Researcher: The target is a bacterial DUF6265 domain-containing protein.

Target sequence: MSNSATLPTQTVDQLKWLTGHWQGTYEGNPATETWANAHNNTLIGTFQCTSSRGVRYVELLRIFPEDDQLKLTILHLKEDLSSVLPTEISLEFKITEITASSFTALSPDPEFPNTMVYNIQGDKITGYTLIDDHRRDFYLTAFEPNP

Starting minibinder: DEEIFADLDALISDPDRLTADSATRELEKVVEQADEDFDVRGFASRAAKALQALEAKGIVPPSKTARFKRRVASSLRRGITPQEILELFLEALS

Computed backbone of the complex, before any changes:
Amino acid sequence: MSNSATLPTQTVDQLKWLTGHWQGTYEGNPATETWANAHNNTLIGTFQCTSSRGVRYVELLRIFPEDDQLKLTILHLKEDLSSVLPTEISLEFKITEITASSFTALSPDPEFPNTMVYNIQGDKITGYTLIDDHRRDFYLTAFEPNP
Amino acid sequence: DEEIFADLDALISDPDRLTADSATRELEKVVEQADEDFDVRGFASRAAKALQALEAKGIVPPSKTARFKRRVASSLRRGITPQEILELFLEALS
Repeated sequence: MSNSATLPTQTVDQLKWLTGHWQGTYEGNPATETWANAHNNTLIGTFQCTSSRGVRYVELLRIFPEDDQLKLTILHLKEDLSSVLPTEISLEFKITEITASSFTALSPDPEFPNTMVYNIQGDKITGYTLIDDHRRDFYLTAFEPNP
Repeated sequence: DEEIFADLDALISDPDRLTADSATRELEKVVEQADEDFDVRGFASRAAKALQALEAKGIVPPSKTARFKRRVASSLRRGITPQEILELFLEALS
């Protein structure tokens, strides 16, 4: 029996269910997430979350191939699109599993590993992040913005 | 532009006043004032800037600043708290 070192080649076409406009909550706050149609074998996403006071934060997300595997990167931005951290730092994940309805991403940080999961069922995404046994869920529903 | 960050911002911009102790005191003051509408990302940004300024003074090694930024970035989606940011800042000083 071969070990898991021979993972199948991943492509962004396996994640076409992710494209579109999504709205819901993240940690109880209103959130939207939008993923553009794949272009040049890359998916670009945006995430926005606001509080009751209107303070917003933004994330810019990319899914793209590297070495027969998909990689996910996240840049954390303030409302004015400047980086939250003074030096540009993108959070990086390797996508370790893709099914017809989900993907799992792992950060390779050996001291502080991150897991992020997206799962689709119908017009809903349920997802979570897991760090040091602390899980945070988010819930999104597809919507069609007005033309 | 935030009132809660005014003293911290002034300290970060003043190398003659900036020390590990003064940065810690100002960060602690911000944590004590944090409420349910607290700008956690604005605080994380300022804590990172304080470490960078301490690094520029030779007080904090570059590896500690880099590690702080990675750990904060990885925790932002989980919902990092002001107290957790302060704890990571103190680890970078130790």

Modeller: All structures and binding effects here are computed predictions, not experimental findings.

Researcher: The first round changes the binder with A44N and Q52N. What happens?

Modeller: Predicted binding is sharply reduced. Binder Ala44 only grazes target Leu85, while Gln52 rests on target Pro86 and hydrogen-bonds to Thr87. The shorter Asn52 may fall short, but the variant has no reliable pose to inspect.

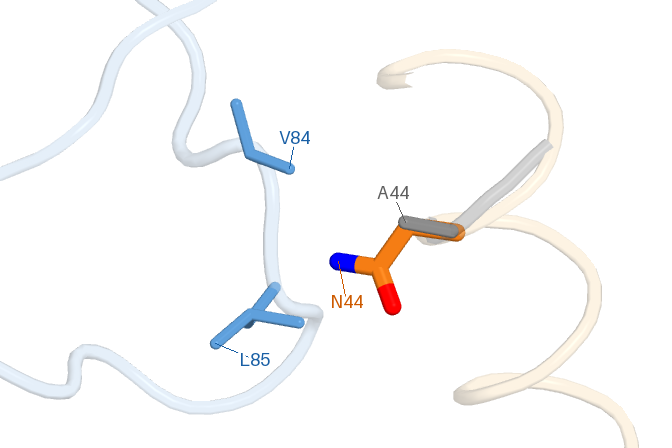
A44N overlaid on the baseline pose near target Val84 and Leu85, with the old side chain gray, the new one orange and target residues blue. The close-ups each come from a single predicted structure, whose polar contacts are dashed; only those that persist from model to model count as bonds in the text.

Researcher: What about A44N with R78Y?

Modeller: This pair is strongly disfavored by the calculation, again without a dependable pose. Baseline Arg78 lies against target Ile131, His134 and Arg136, which a rigid ring may fit poorly. Both rounds share A44N, though, so the blame is unclear.

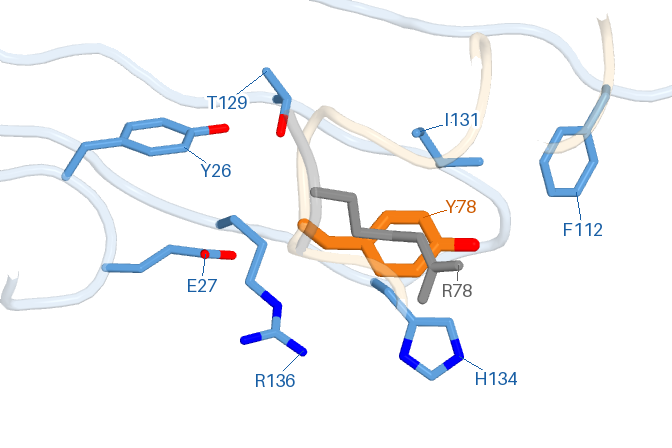
R78Y overlaid on the baseline pose near target Ile131, His134 and Arg136.

Researcher: And R41N with K69E?

Modeller: The modelled interface improves, making this the baseline. Asn41 keeps arginine's contact with target Val84 but gives up Tyr57. Glu69 leaves target Ile89 and hydrogen-bonds to Thr87's backbone as well as its side chain, plausibly because a carboxylate can accept bonds where lysine only donates. Binder Arg78 also gains a salt bridge to target Asp132. Neither change can be credited alone.

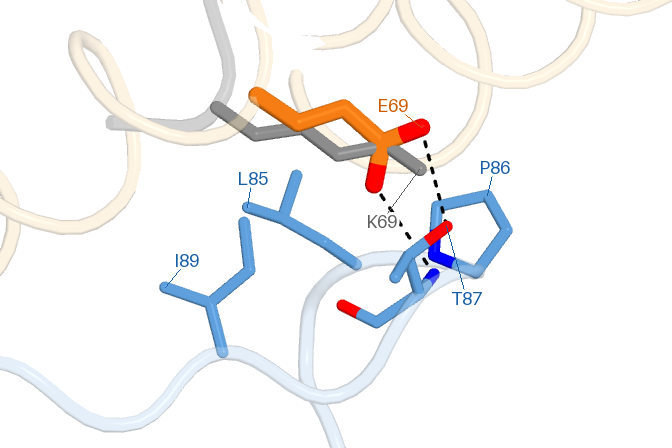
K69E beside target Thr87 and Ile89.

Researcher: How do R77P and R78F fare, in the binder's fourth helix?

Modeller: They are expected to hurt. Pro77 touches target His76 but loses arginine's salt bridge to Glu59 and its contacts with Met116 and Tyr26. Phe78 packs on target Tyr26, Thr129, Ile131 and Arg136, yet cannot pair with Asp132. The lost charges may matter, and proline can also distort a helix.

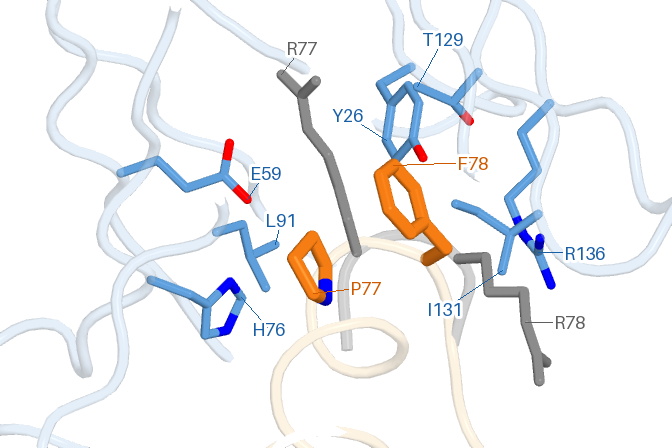
R77P and R78F among target Tyr26, Glu59, His76 and Ile131.

Researcher: What do R71K and S74R do?

Modeller: Predicted binding is essentially unchanged, so the baseline stays. Lys71 still touches target Phe112 but loses the bonds to Glu111 and Asp132. Arg74 packs on target Phe112 and Ile131 and takes over pairing with Asp132, which binder Arg78 also releases. The gains and losses may cancel.

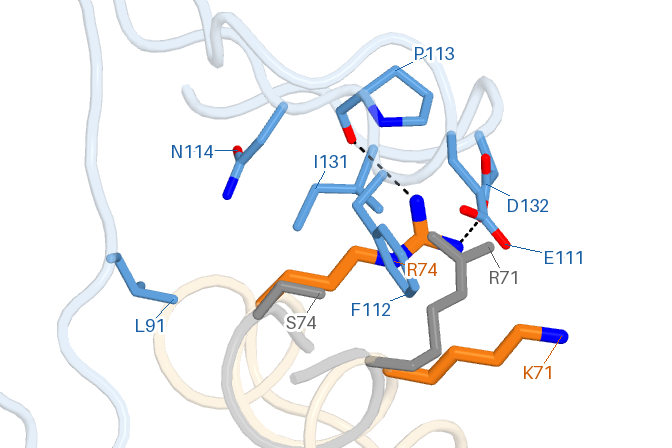
S74R and R71K near target Phe112, Ile131 and Asp132.

Researcher: Suppose we take A48L and L76V.

Modeller: That design is far inferior by the score, and its placement is uncertain. In the baseline, Ala48 sits against target Pro86, and Leu76 against His76 and Val84. Leucine could crowd the first spot, or valine could underfill the second.

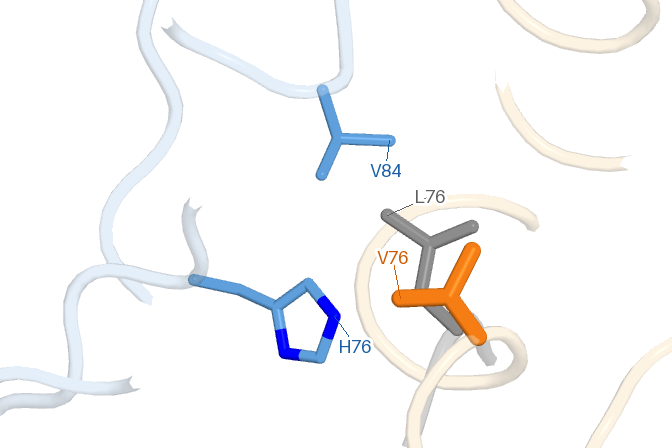
L76V beside target His76 and Val84.

Researcher: What about S45G alone, in the third helix?

Modeller: It is expected to help, and is carried forward. Ser45's hydrogen bond to the backbone of target Val84 disappears, and glycine merely brushes Val84, Leu85 and Pro86. Binder Glu69 also loses its bond to Thr87's backbone. The contacts don't explain the gain, though the target loop may prefer the extra room.

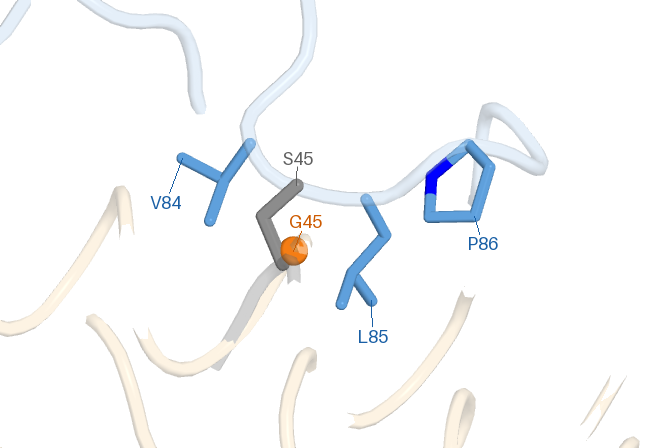
S45G beside target Val84, Leu85 and Pro86.

Researcher: And R70Y?

Modeller: The modelled interface deteriorates badly. Tyr70 keeps contact with target Phe112 and adds Leu91, but loses arginine's salt bridge to Asp109. Perhaps a stiff ring fits too awkwardly here to repay that loss.

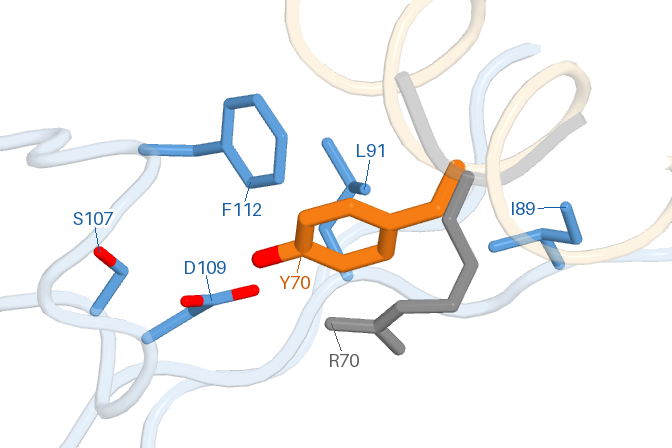
R70Y near target Leu91, Asp109 and Phe112.

Researcher: How does E69P with R71E come out?

Modeller: Predicted binding drops steeply, and no credible pose emerges. Baseline Glu69 hydrogen-bonds to target Thr87, while Arg71 touches Phe112 and pairs with Asp132. Proline may disrupt the helix, and Glu71 would probably face a like charge.

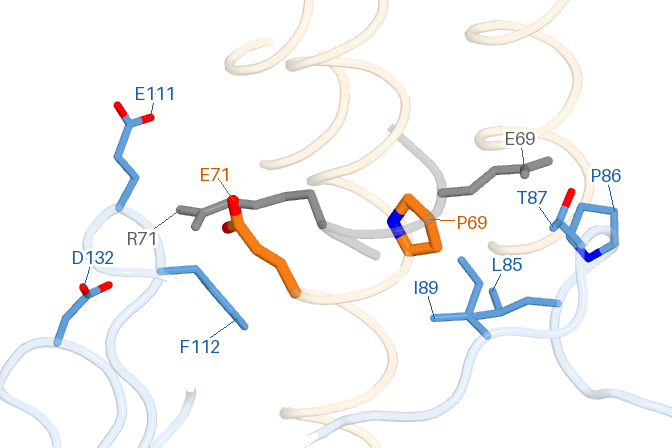
E69P and R71E near target Thr87, Phe112 and Asp132.

Researcher: What does E69D do?

Modeller: The calculation is indifferent, and Glu69 stays. The shorter acid trades the hydrogen bond with target Thr87 for packing on Ile89, suggesting that this bond is replaceable.

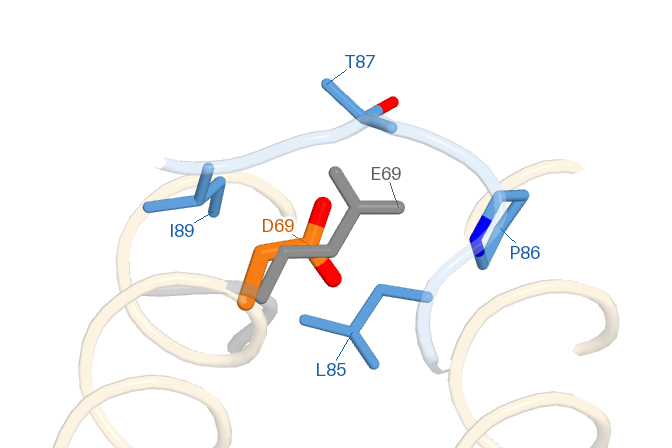
E69D near target Thr87 and Ile89.

Researcher: And E36D, in a binder loop?

Modeller: Predicted binding holds level, so it isn't adopted. Glu36 hardly reaches target Arg53, and Asp36 makes no lasting contact, so there seems little to lose.

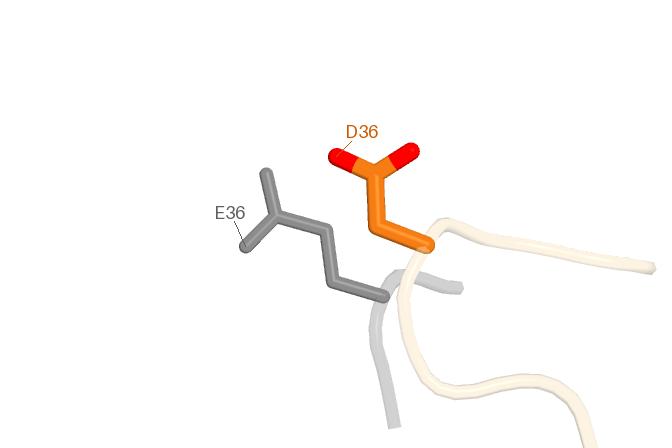
E36D, with no target residue close enough to draw.

Researcher: What follows from Q52N and R67Q?

Modeller: The pair is disfavored by the calculation. Asn52 loses the hydrogen bond to target Thr87 and most of its contact with Pro86. Neutral Gln67 gives up the salt bridge to target Glu111. Lost reach, lost charge or both could be responsible.

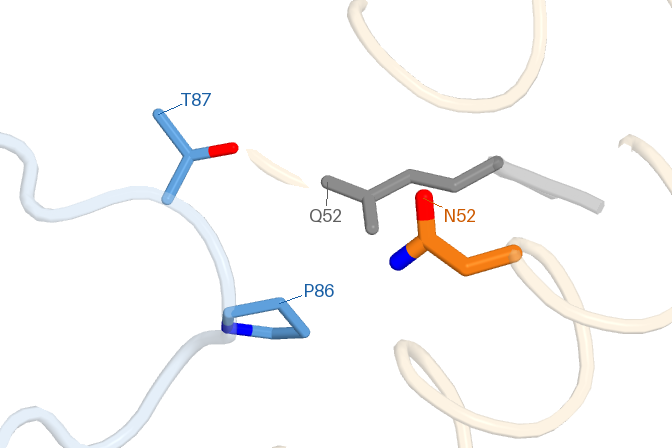
Q52N beside target Pro86 and Thr87.

Researcher: How about A44N with P82L?

Modeller: It is inferior by the score. Asn44, like alanine, only skims target Val84 and Leu85, and position 82, in the fifth helix, has no steady contact either way. The contacts offer no explanation, though every design containing A44N has scored lower.

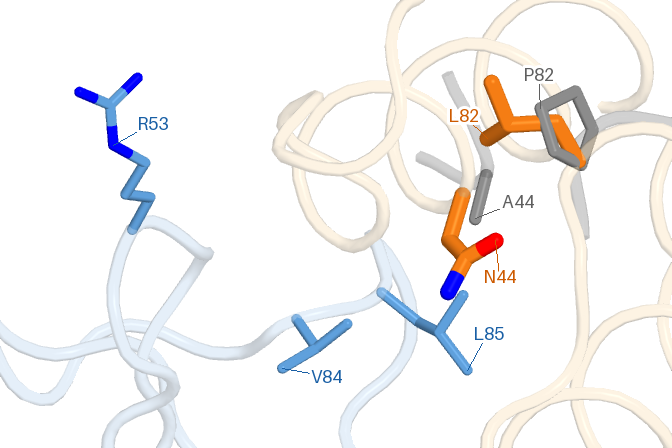
A44N and P82L, with target Arg53, Val84 and Leu85.

Researcher: And E36D together with L76R?

Modeller: The modelled interface is about as good as before, and the baseline stands. Asp36's backbone bonds to target Arg53. Arg76 keeps target His76 and leaves Val84, while touching Leu91, pairing with Glu59 and hydrogen-bonding to Asn114. Burying a charge may offset those gains, as may binder Arg78's lost bond to target Arg136.

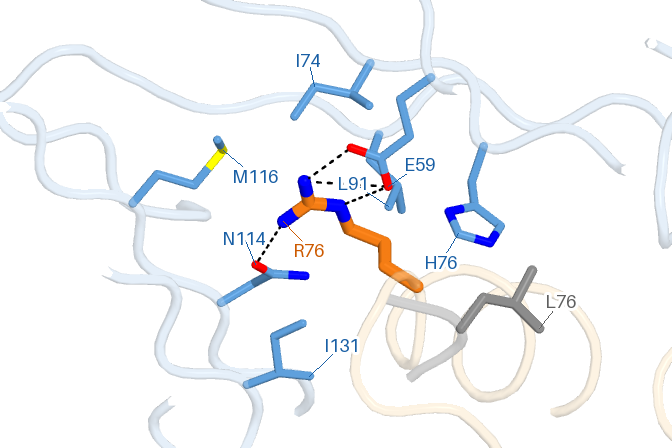
L76R among target Glu59, His76, Leu91 and Asn114.

Researcher: What happens with R70M and A73E?

Modeller: Predicted binding is improved, and both join the baseline. Met70 gives up target Asp109 and Phe112 to lie on Ile89. Glu73 retains alanine's contact with Ile89 and extends to Leu91. Flexible methionine and glutamate's carbon stem may cover this hydrophobic patch better, so the Asp109 salt bridge appears dispensable. Their separate contributions are unknown.

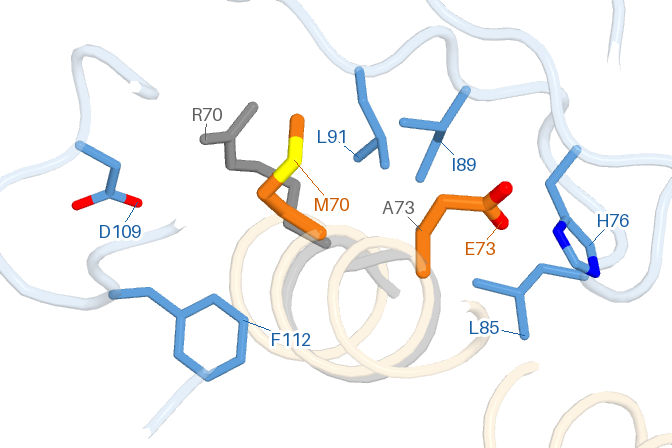
A73E and R70M near target Ile89, Leu91 and Asp109.

Researcher: What of R71M and L76Y?

Modeller: They are expected to hurt considerably. Met71 loses its hold on target Phe112. Tyr76 keeps target His76 and Val84 and adds Tyr57, but the salt bridges from binder Arg67 to Glu111 and from Arg78 to Asp132 vanish. The ring's bulk or the missing charge may shift the helix.

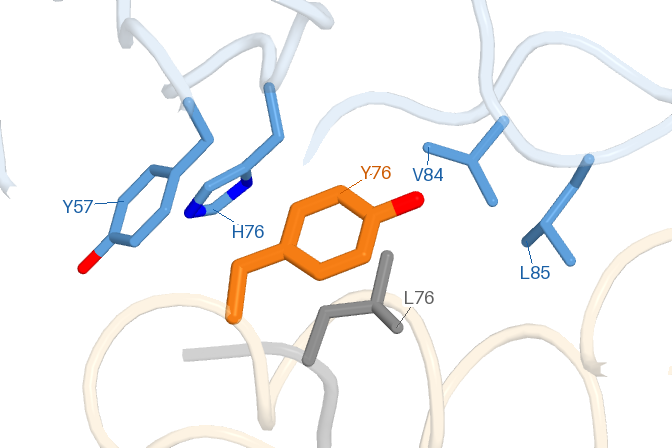
L76Y beside target Tyr57, His76 and Val84.

Researcher: And M70I?

Modeller: The calculation heavily disfavors it. Met70 packs on target Ile89, whereas Ile70 scarcely meets Ile89 or Leu91. Binder Val72 also loses target Leu85, and Arg78 loses Asp132. Given the tyrosine result too, this position seems to need a long, unbranched, flexible chain rather than hydrophobicity alone.

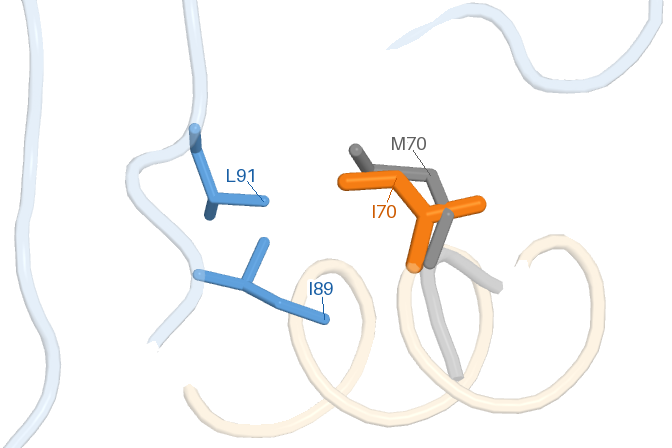
M70I beside target Ile89 and Leu91.

Researcher: How do V40I and R78L turn out?

Modeller: Predicted binding is greatly reduced. Position 40 stays marginal, brushing target Val55 instead of Arg53. Leu78 keeps target Ile131 and the backbone bond to Arg136, but loses His134 and the Asp132 salt bridge. That looks the likelier cause, although Arg78 is never replaced on its own.

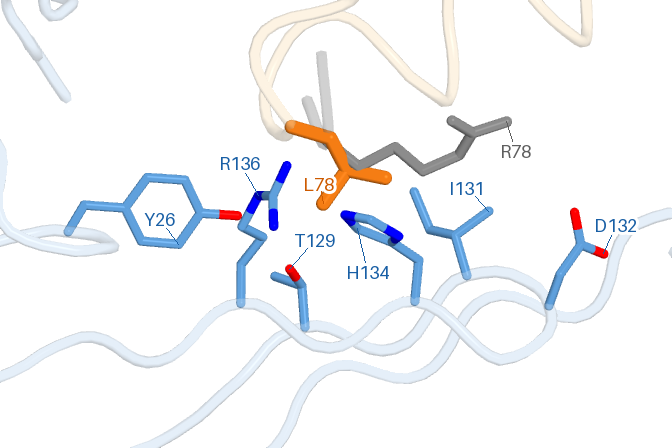
R78L near target Ile131, Asp132, His134 and Arg136.

Researcher: Which design is best overall?

Modeller: The one carrying R41N, S45G, K69E, R70M and A73E. It is far superior to the start by the score, with a confidently modelled interface.

Its sequence: DEEIFADLDALISDPDRLTADSATRELEKVVEQADEDFDVNGFAGRAAKALQALEAKGIVPPSKTARFEMRVESSLRRGITPQEILELFLEALS

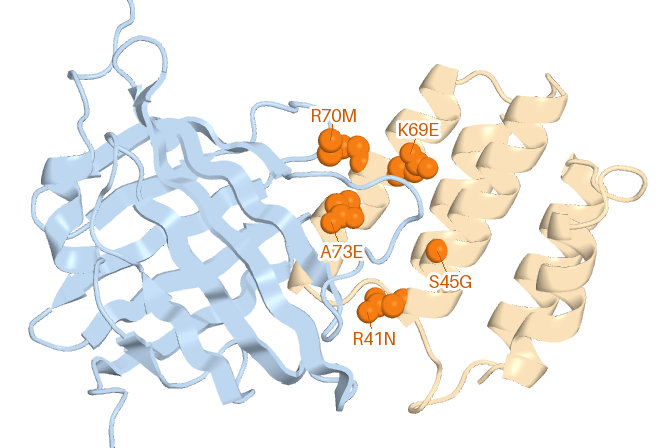
The final complex, with the target pale blue, the binder pale orange and changed side chains as orange spheres.

Researcher: So what does this target want from a binder?

Modeller: The predictions favor a fourth helix combining packing with charge. Flexible Met70 and Glu73 cover the target's Ile89 and Leu91 patch, Val72 meets Leu85, and Leu76 meets His76 and Val84, with arginine tolerated at 76. Binder Arg67, Arg77 and Arg78 pair with target Glu111, Glu59 and Asp132 respectively, and Arg71 rests on Phe112. Either acid serves at 69.

Along the target loop from Val84 to Thr87, the calculations favor a close-fitting third helix, with Asn41, tiny Gly45, small Ala48 and a Gln52 long enough to reach Thr87.

They argue against tyrosine or isoleucine at 70. On evidence from paired changes only, they also disfavor asparagine at 44 or 52, valine or tyrosine at 76, proline in the fourth helix, and removing the positive charge at 67, 71, 77 or 78.